Mutating a nanobody against a cyanobacterial nuclease domain

The target is a Phage-Barnase-EndoU-ColicinE5/D-RelE like nuclease 2 domain-containing protein from Cyanophyceae.

Target sequence: MTDTVNSLNGIPIRLPDERWQHIIQRHADIADRKDLVLGAIAAPERLLAGNEGALMAIQTLEIGKWLVVIYKETQQDGFVVTAFSTRKANSLNRRQQLWL

Starting nanobody: QVQLQESGGGLVQAGGSLRLSCAASGGTSSIVAMAWFRQAPGKAREFAAGIRVDDGSTDYEDSVKGRFTISRDNAKNTMYLQMNSLKPEDTAVYYCAAKSLIWSERVGGYIYKTYWGKGTQVTVSS

Predicted complex (target, then binder):
């Protein structure tokens, strides 16, 4: 099974079940937050440049804690690379913003 | 809820000019930035130009730099896109976007939210 959501740019971004299981094995604190991961891709609060052409969609989970979703997209499709939560605002703030 | 209405689209010959407008209403004091995105047929929607409300600073996608100028009339809550030297590859639906800073009860703090217009068609013929 693969969940799919259209990104801010209207591109379908895939999240296969195997990828999601891998993500939550490493980041168990977001295991019940798949809907927030997909929602961040569709409507990010912030969109940042990631490594190797990846995009970082940011949503606030609570004051001082953010969900980060790393994904790649082409003109036709895309896929989730990983997702995690963080409290390290400085790490996010040093990245180039792609849409304010 | 911010509402955005685009206007000014239409059919124009290559080399011509158009000016797009985006009127904002509803909660407009929360808007911190506005932008134009565009979506050509069969392609992803992409950022074209943006403007910050606080200092008026602008940003442009490389393919429109020098040809497009974004501006904003604070009194009318209206953003404009002056499009000069139009090319057939500029053919797209142009969407207005506004980024607002809004209070979230869930978070107990301010978060960013993007509002979108419905788009206006620009067609540039050879």
């Amino acid at each position: 099974m693969t969940d799919t959501v259209n990104s801010l740019n209207g591109i379908p971004i895939r999240l296969p079940d195997e990828r999601w299981q891998h993500i939550i094995q490493r980041h168990a604190d977001i295991a019940d937050r798949k809907d927030l991961v997909l929602g961040a891709i569709a409507a990010p609060e912030r969109l940042l440049a990631g490594n190797e052409g990846a995009l970082m969609a940011i949503q606030t989970l609570e004051i001082g804690k953010w969900l980060v979703v790393i994904y790649k997209e082409t003109q036709q499709d895309g896929f989730v690379v990983t997702a995690f939560s963080t409290r390290k605002a400085n790490s996010l703030n040093r990245r180039q913003q792609l849409w304010l | 809820q911010v509402q955005l209405q685009e206007s000014g689209g239409g059919l124009v010959q290559a080399g011509g000019s158009l000016r797009l407008s985006c009127a904002a209403s509803g909660g407009t004091s929360s808007i911190v930035a506005m932008a134009w995105f565009r979506q050509a047929p069969g392609k992803a929607r992409e950022f074209a130009a943006g403007i910050r409300v606080d200092d008026g600073s602008t940003d442009y996608e490389d393919s429109v730099k020098g040809r497009f100028t974004i501006s904003r009339d604070n009194a009318k809550n209206t953003m404009y896109l002056q499009m000069n030297s139009l090319k057939p590859e500029d053919t797209a639906v142009y969407y207005c976007a506004a980024k607002s800073l809004i209070w979230s009860e869930r978070v107990g703090g301010y978060i960013y939210k993007t509002y979108w217009g419905k788009g206006t068609q620009v067609t540039v013929s050879s």

The nanobody starts out using both its framework and its loops. Its A35, F37, F47, A97, K99 and T114 surround target W99, while framework R45 hydrogen-bonds to target L8 and N9. CDR3 reaches across to target E45, T60 and E62.

All structures and effects on binding here come from computation, with no experiment behind them. Numbering runs sequentially along each chain, not by an antibody scheme. Mutations are always in the nanobody, and each mutant is compared with the reference, the best design so far.

1. R52->P changes a CDR2 arginine that grazes target L100. The computed annotation reads: probably a much worse binder. No reliable pose emerges, perhaps because proline restricts the backbone and removes a hydrogen-bond donor.

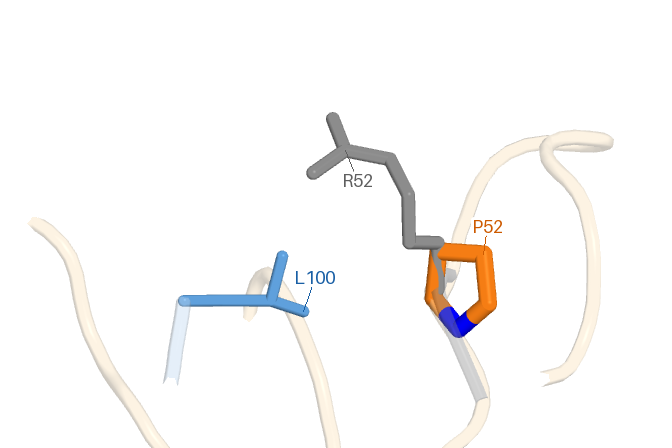
R52->P on the reference pose near target L100, with the old side chain gray, the new one orange and the target blue. Throughout, dashed lines are the polar contacts of just the one model drawn; the discussion ignores those that don't recur across predictions.

2. L101->A trims a CDR3 leucine with no stable target contact. If it is introduced, the predicted verdict is improvement. The alanine makes no stable contact either, but the pose shifts: nanobody R106 trades its hydrogen bond to target T60 for a salt bridge with target D35, and the framework gains contacts with target N9 and Q75. Nanobody K99 loses some of its hold on the target's tail. The benefit seems indirect, and this mutant becomes the reference.

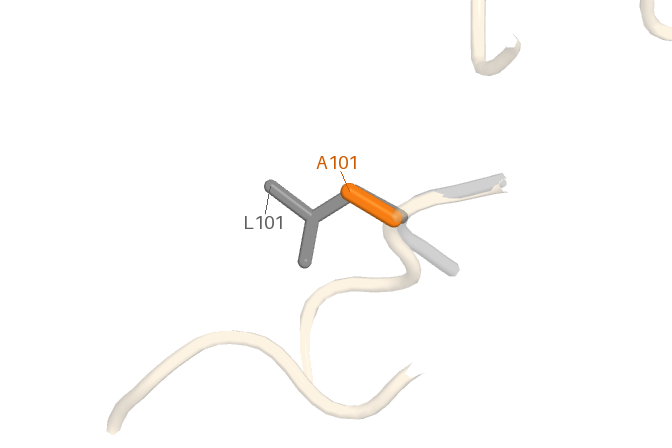
L101->A, with the old nanobody laid onto the new pose and no target residue close enough to draw.

3. R106->H and I111->L alter two CDR3 residues: the arginine pairs with target D35 while lying near the like-charged target R33, and the isoleucine rests on target Q59. The predicted effect is much weaker binding, with no dependable pose. Mostly neutral histidine would be a poor salt-bridge partner, though either mutation could be responsible.

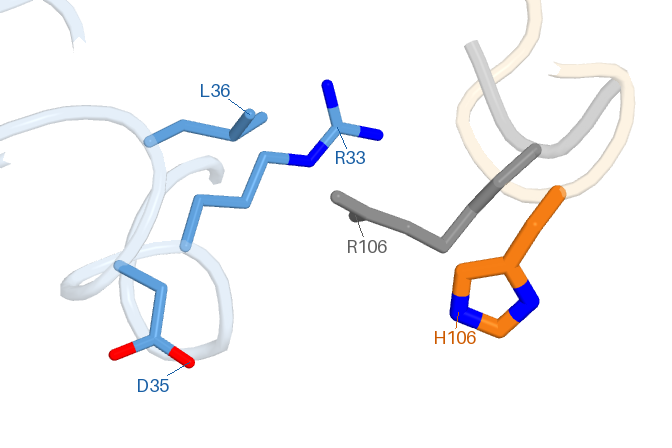
R106->H beside target R33, D35 and L36.

4. A35->M enlarges a CDR1 alanine at the edge of target W99. Following this mutation, the modelled complex is far less stable and has no convincing pose. Methionine may crowd the space that the tryptophan needs.

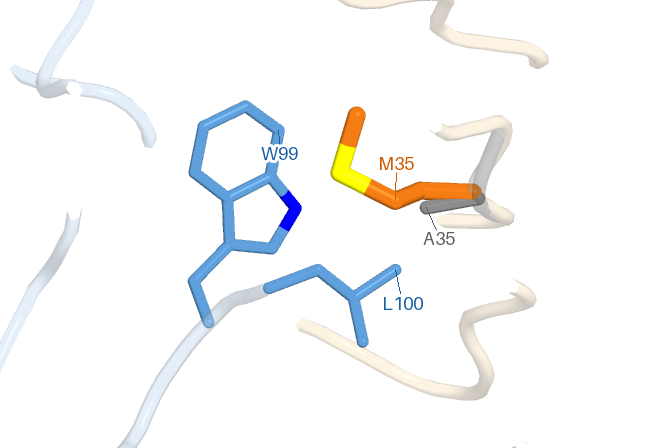
A35->M on the reference pose, near target W99 and L100.

5. I111->V and Y112->P change CDR3 neighbors that lie against target Q59 and E45, respectively. This is predicted to be a much worse binder, and its placement is uncertain. Proline removes an aromatic surface and could distort the loop, but the valine's share is unknown.

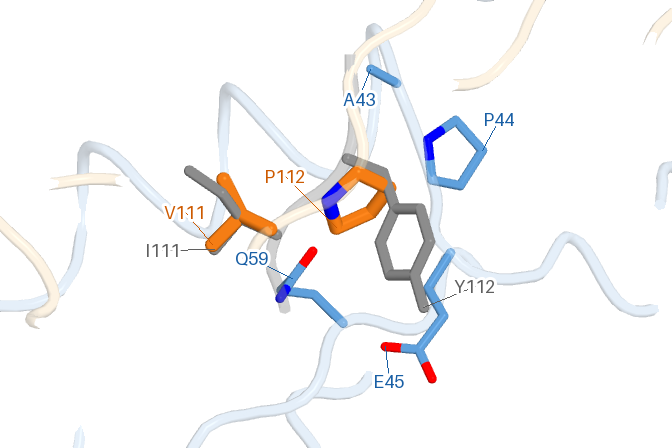
I111->V and Y112->P on the reference pose, with target A43, P44, E45 and Q59.

6. G50->F adds a ring where CDR2 just brushes target L100, and I111->L reshapes the side chain against target Q59. With both introduced, the computed verdict is severe impairment. No clear pose forms. Phenylalanine may not fit in place of glycine, although I111->L also appears in mutant 3 and could contribute.

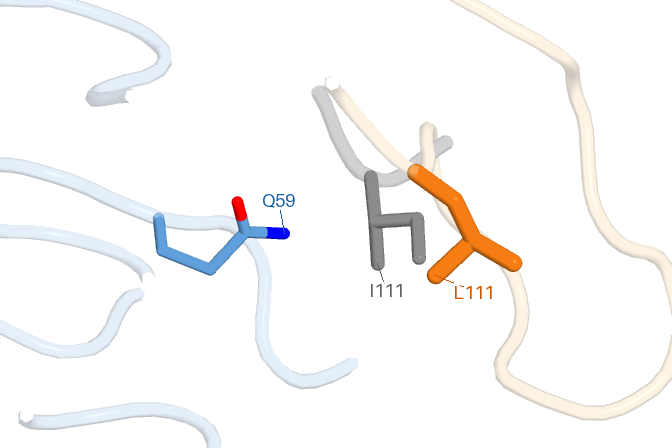
I111->L on the reference pose, next to target Q59.

7. D59->Q replaces a CDR2 aspartate that skims target L100, and V107->R replaces a CDR3 valine resting on target L61. The predicted effect is stronger binding. The glutamine now packs against target L100, while the arginine only grazes target L36 and Q59, and the R106 salt bridge disappears. A longer, neutral side chain may suit the target's terminal leucine better, though the two effects cannot be separated. Both mutations join the reference.

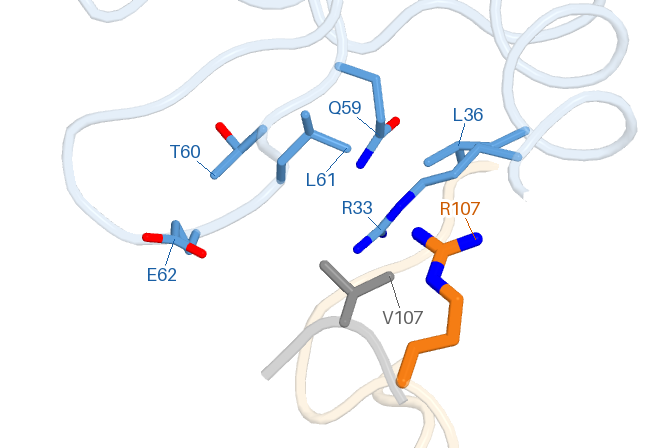
V107->R among target R33, L36, Q59, T60, L61 and E62.

8. R52->Y swaps an arginine that now leans on target L100, and Y112->N shrinks the tyrosine against target E45. Following these mutations, the complex is predicted to be much less stable, without a trustworthy pose. Asparagine offers less packing surface, and tyrosine at 52 gives up a charge that could complement the target's C-terminus. Either might matter.

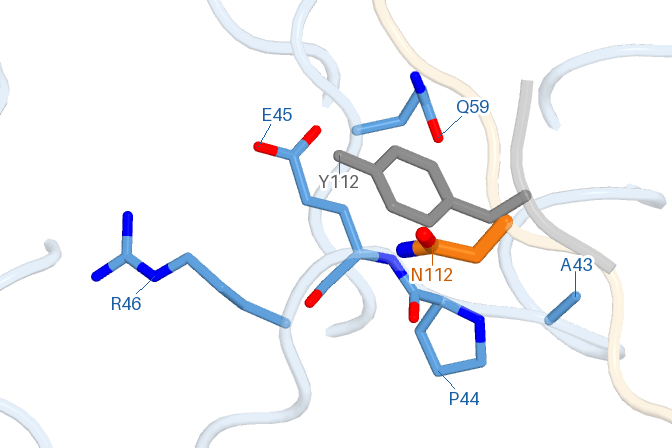
Y112->N on the reference pose, with target A43, P44, E45, R46 and Q59.

9. K99->V and T114->S both shorten CDR3 side chains. The lysine hydrogen-bonds to the backbone of target E45 and L100 and lies along target W99, while the threonine touches target L8. The result is expected to be a far poorer binder, with no settled pose. Valine cannot make the lysine's hydrogen bonds, and serine may cover the leucine less well.

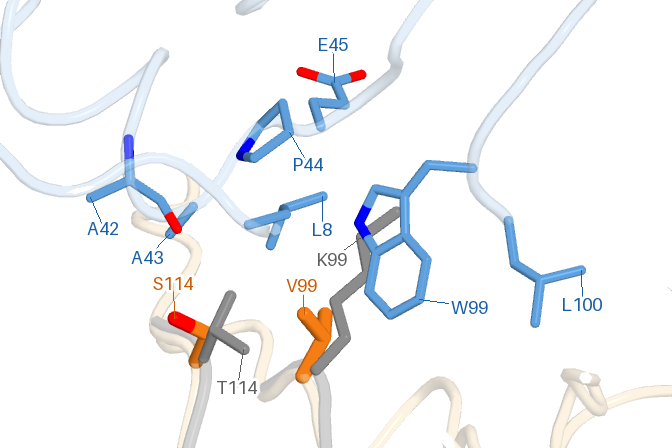
K99->V and T114->S on the reference pose, among target L8, A42, A43, P44, E45, W99 and L100.

10. I51->V trims a CDR2 residue in marginal contact with target L100, and Y112->D replaces the ring against target E45. If both are introduced, the expected verdict is heavy impairment. No reliable pose is found. Aspartate could repel the glutamate, but lost tyrosine packing would also fit mutants 5 and 8. Each carries a second mutation, so this remains an inference.

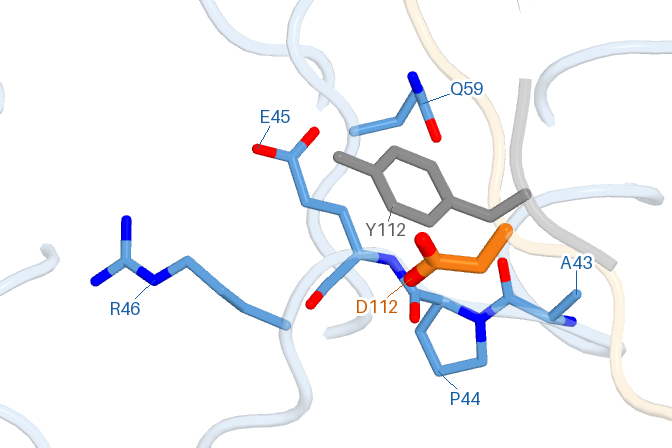
Y112->D on the reference pose, near target A43, P44, E45, R46 and Q59.

11. G50->D puts a charge at the glycine bordering target L100, and R107->K shortens an arginine that lightly touches target L36 and Q59. The computed effect is far weaker binding, and the pose is unresolved. Since lysine keeps the positive charge, the aspartate is the more plausible, though unproven, cause.

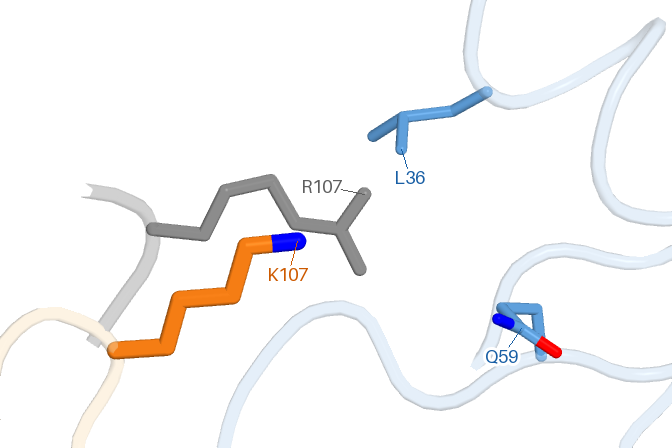
R107->K beside target L36 and Q59.

12. R107->Y replaces that same loosely engaged arginine, and T114->M lengthens the threonine on target L8. Following the pair, the modelled complex is more stable. Tyrosine settles against target L36, and methionine spans target L8, A43 and W99, plausibly filling a hydrophobic hollow. Nanobody Q59 and K99 gain hydrogen bonds to the backbone of target L98 and P44, respectively, and the R106 salt bridge returns, though nanobody W116 leaves target L8. Both mutations enter the reference and share the credit.

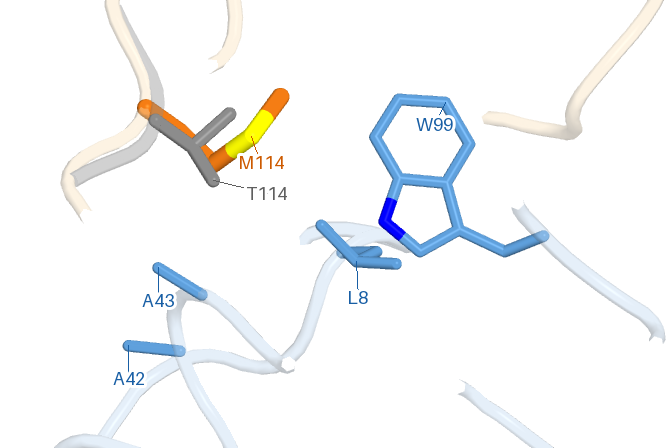
T114->M among target L8, A42, A43 and W99.

13. G50->I adds branching near target L100, and Y107->F removes the hydroxyl from the ring on target L36. The prediction is a much worse binder. The pose shifts, with phenylalanine against target V5, D35, L38, G39 and A42, while nanobody A35, F37 and A44 lose their packing on target W99, L8 and I11. Isoleucine has no stable target contact. Its bulk may displace the target's tail, consistent with the other position 50 mutants, but none isolates that effect.

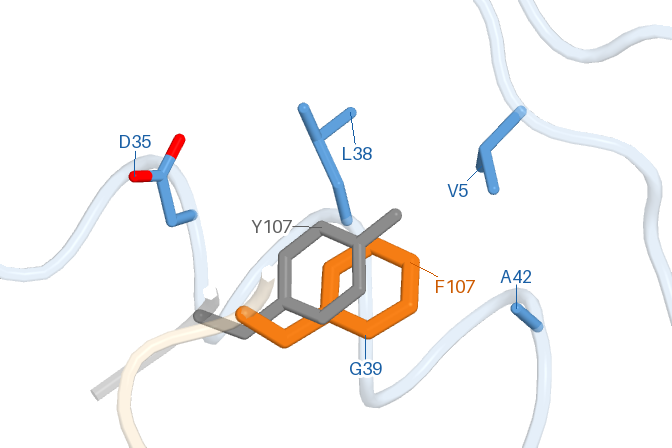
Y107->F, with the old nanobody laid onto the new pose, beside target V5, D35, L38, G39 and A42.

14. K99->A cuts back the lysine that hydrogen-bonds to the backbone of target P44 and E45 and flanks target W99. If it is introduced, the predicted verdict is major impairment, with no credible pose. This single mutation suggests that the lysine is an anchor, its amine engaging backbone carbonyls while its aliphatic stem packs on the tryptophan.

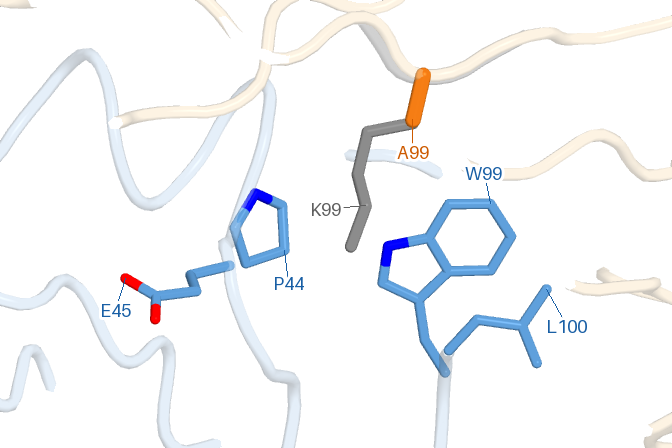
K99->A on the reference pose, with target P44, E45, W99 and L100.

15. Y107->V puts a small branched residue in place of the ring on target L36. Binding is expected to get neither stronger nor weaker. Valine still reaches the leucine, although nanobody K99 loses its packing on target W99. An aromatic ring seems unnecessary here, and the reference keeps tyrosine.

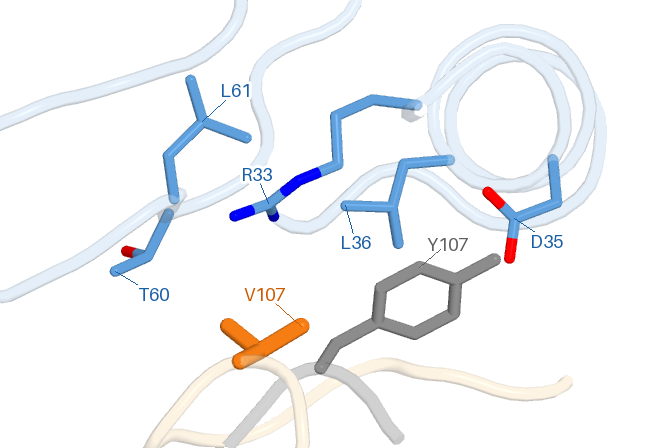
Y107->V near target R33, D35, L36, T60 and L61.

16. Y107->W enlarges the ring on target L36. Following this mutation, the complex is predicted to be about equally stable. Tryptophan keeps that contact and adds target R33 without evident benefit, suggesting a tolerant site. The reference stays unchanged.

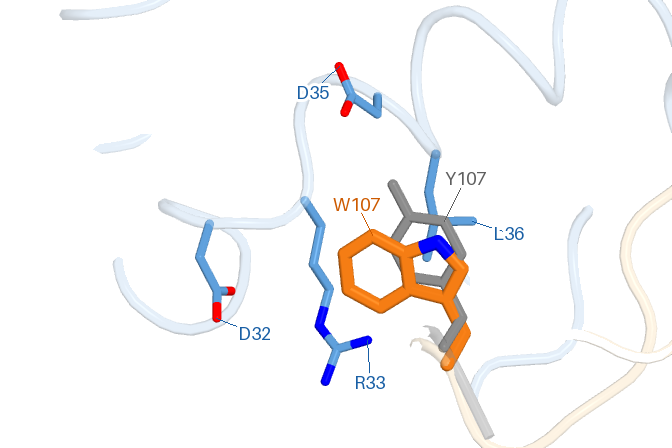
Y107->W near target D32, R33, D35 and L36.

The best design is mutant 12, carrying D59->Q, L101->A, V107->Y and T114->M. It is predicted to bind far better than the starting nanobody, with a confidently modelled interface.

Final nanobody: QVQLQESGGGLVQAGGSLRLSCAASGGTSSIVAMAWFRQAPGKAREFAAGIRVDDGSTQYEDSVKGRFTISRDNAKNTMYLQMNSLKPEDTAVYYCAAKSAIWSERYGGYIYKMYWGKGTQVTVSS

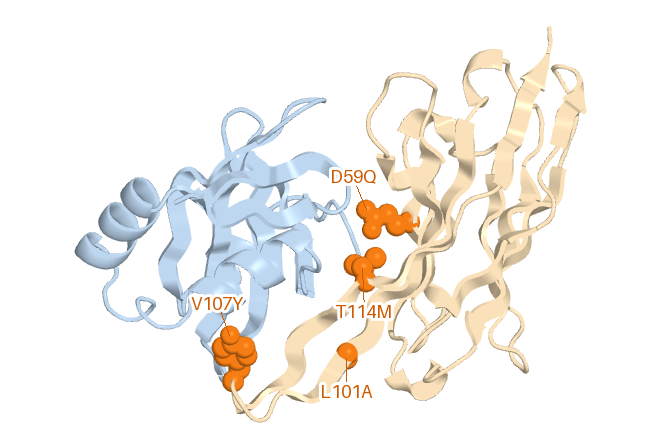
The final complex, with the target pale blue, the nanobody pale orange and the mutated side chains as orange spheres.

The predictions favor a binder that cradles target W99 and L100. Around the tryptophan, that means a small A35, aromatic F37 and F47, and a long hydrophobic M114 that also covers target L8 and A43. Nanobody R52 and Q59 flank L100, with the glutamine hydrogen-bonding to the nearby target backbone. Nanobody K99 supplies the hydrogen bonds to target P44 and E45, while framework A44 and R45 hold target L8, N9, I11 and Q75.

Elsewhere in CDR3, the models favor alanine over leucine at 101, arginine at 106 facing target D35, and tyrosine at 112 against target A43 and E45. Position 107 can cover target L36 with valine, tyrosine or tryptophan. The predictions argue most directly against shortening K99, adding bulk at 35 or placing proline at 52. Replacing G50, I111 or Y112 also looks risky, though that evidence comes only from paired mutations.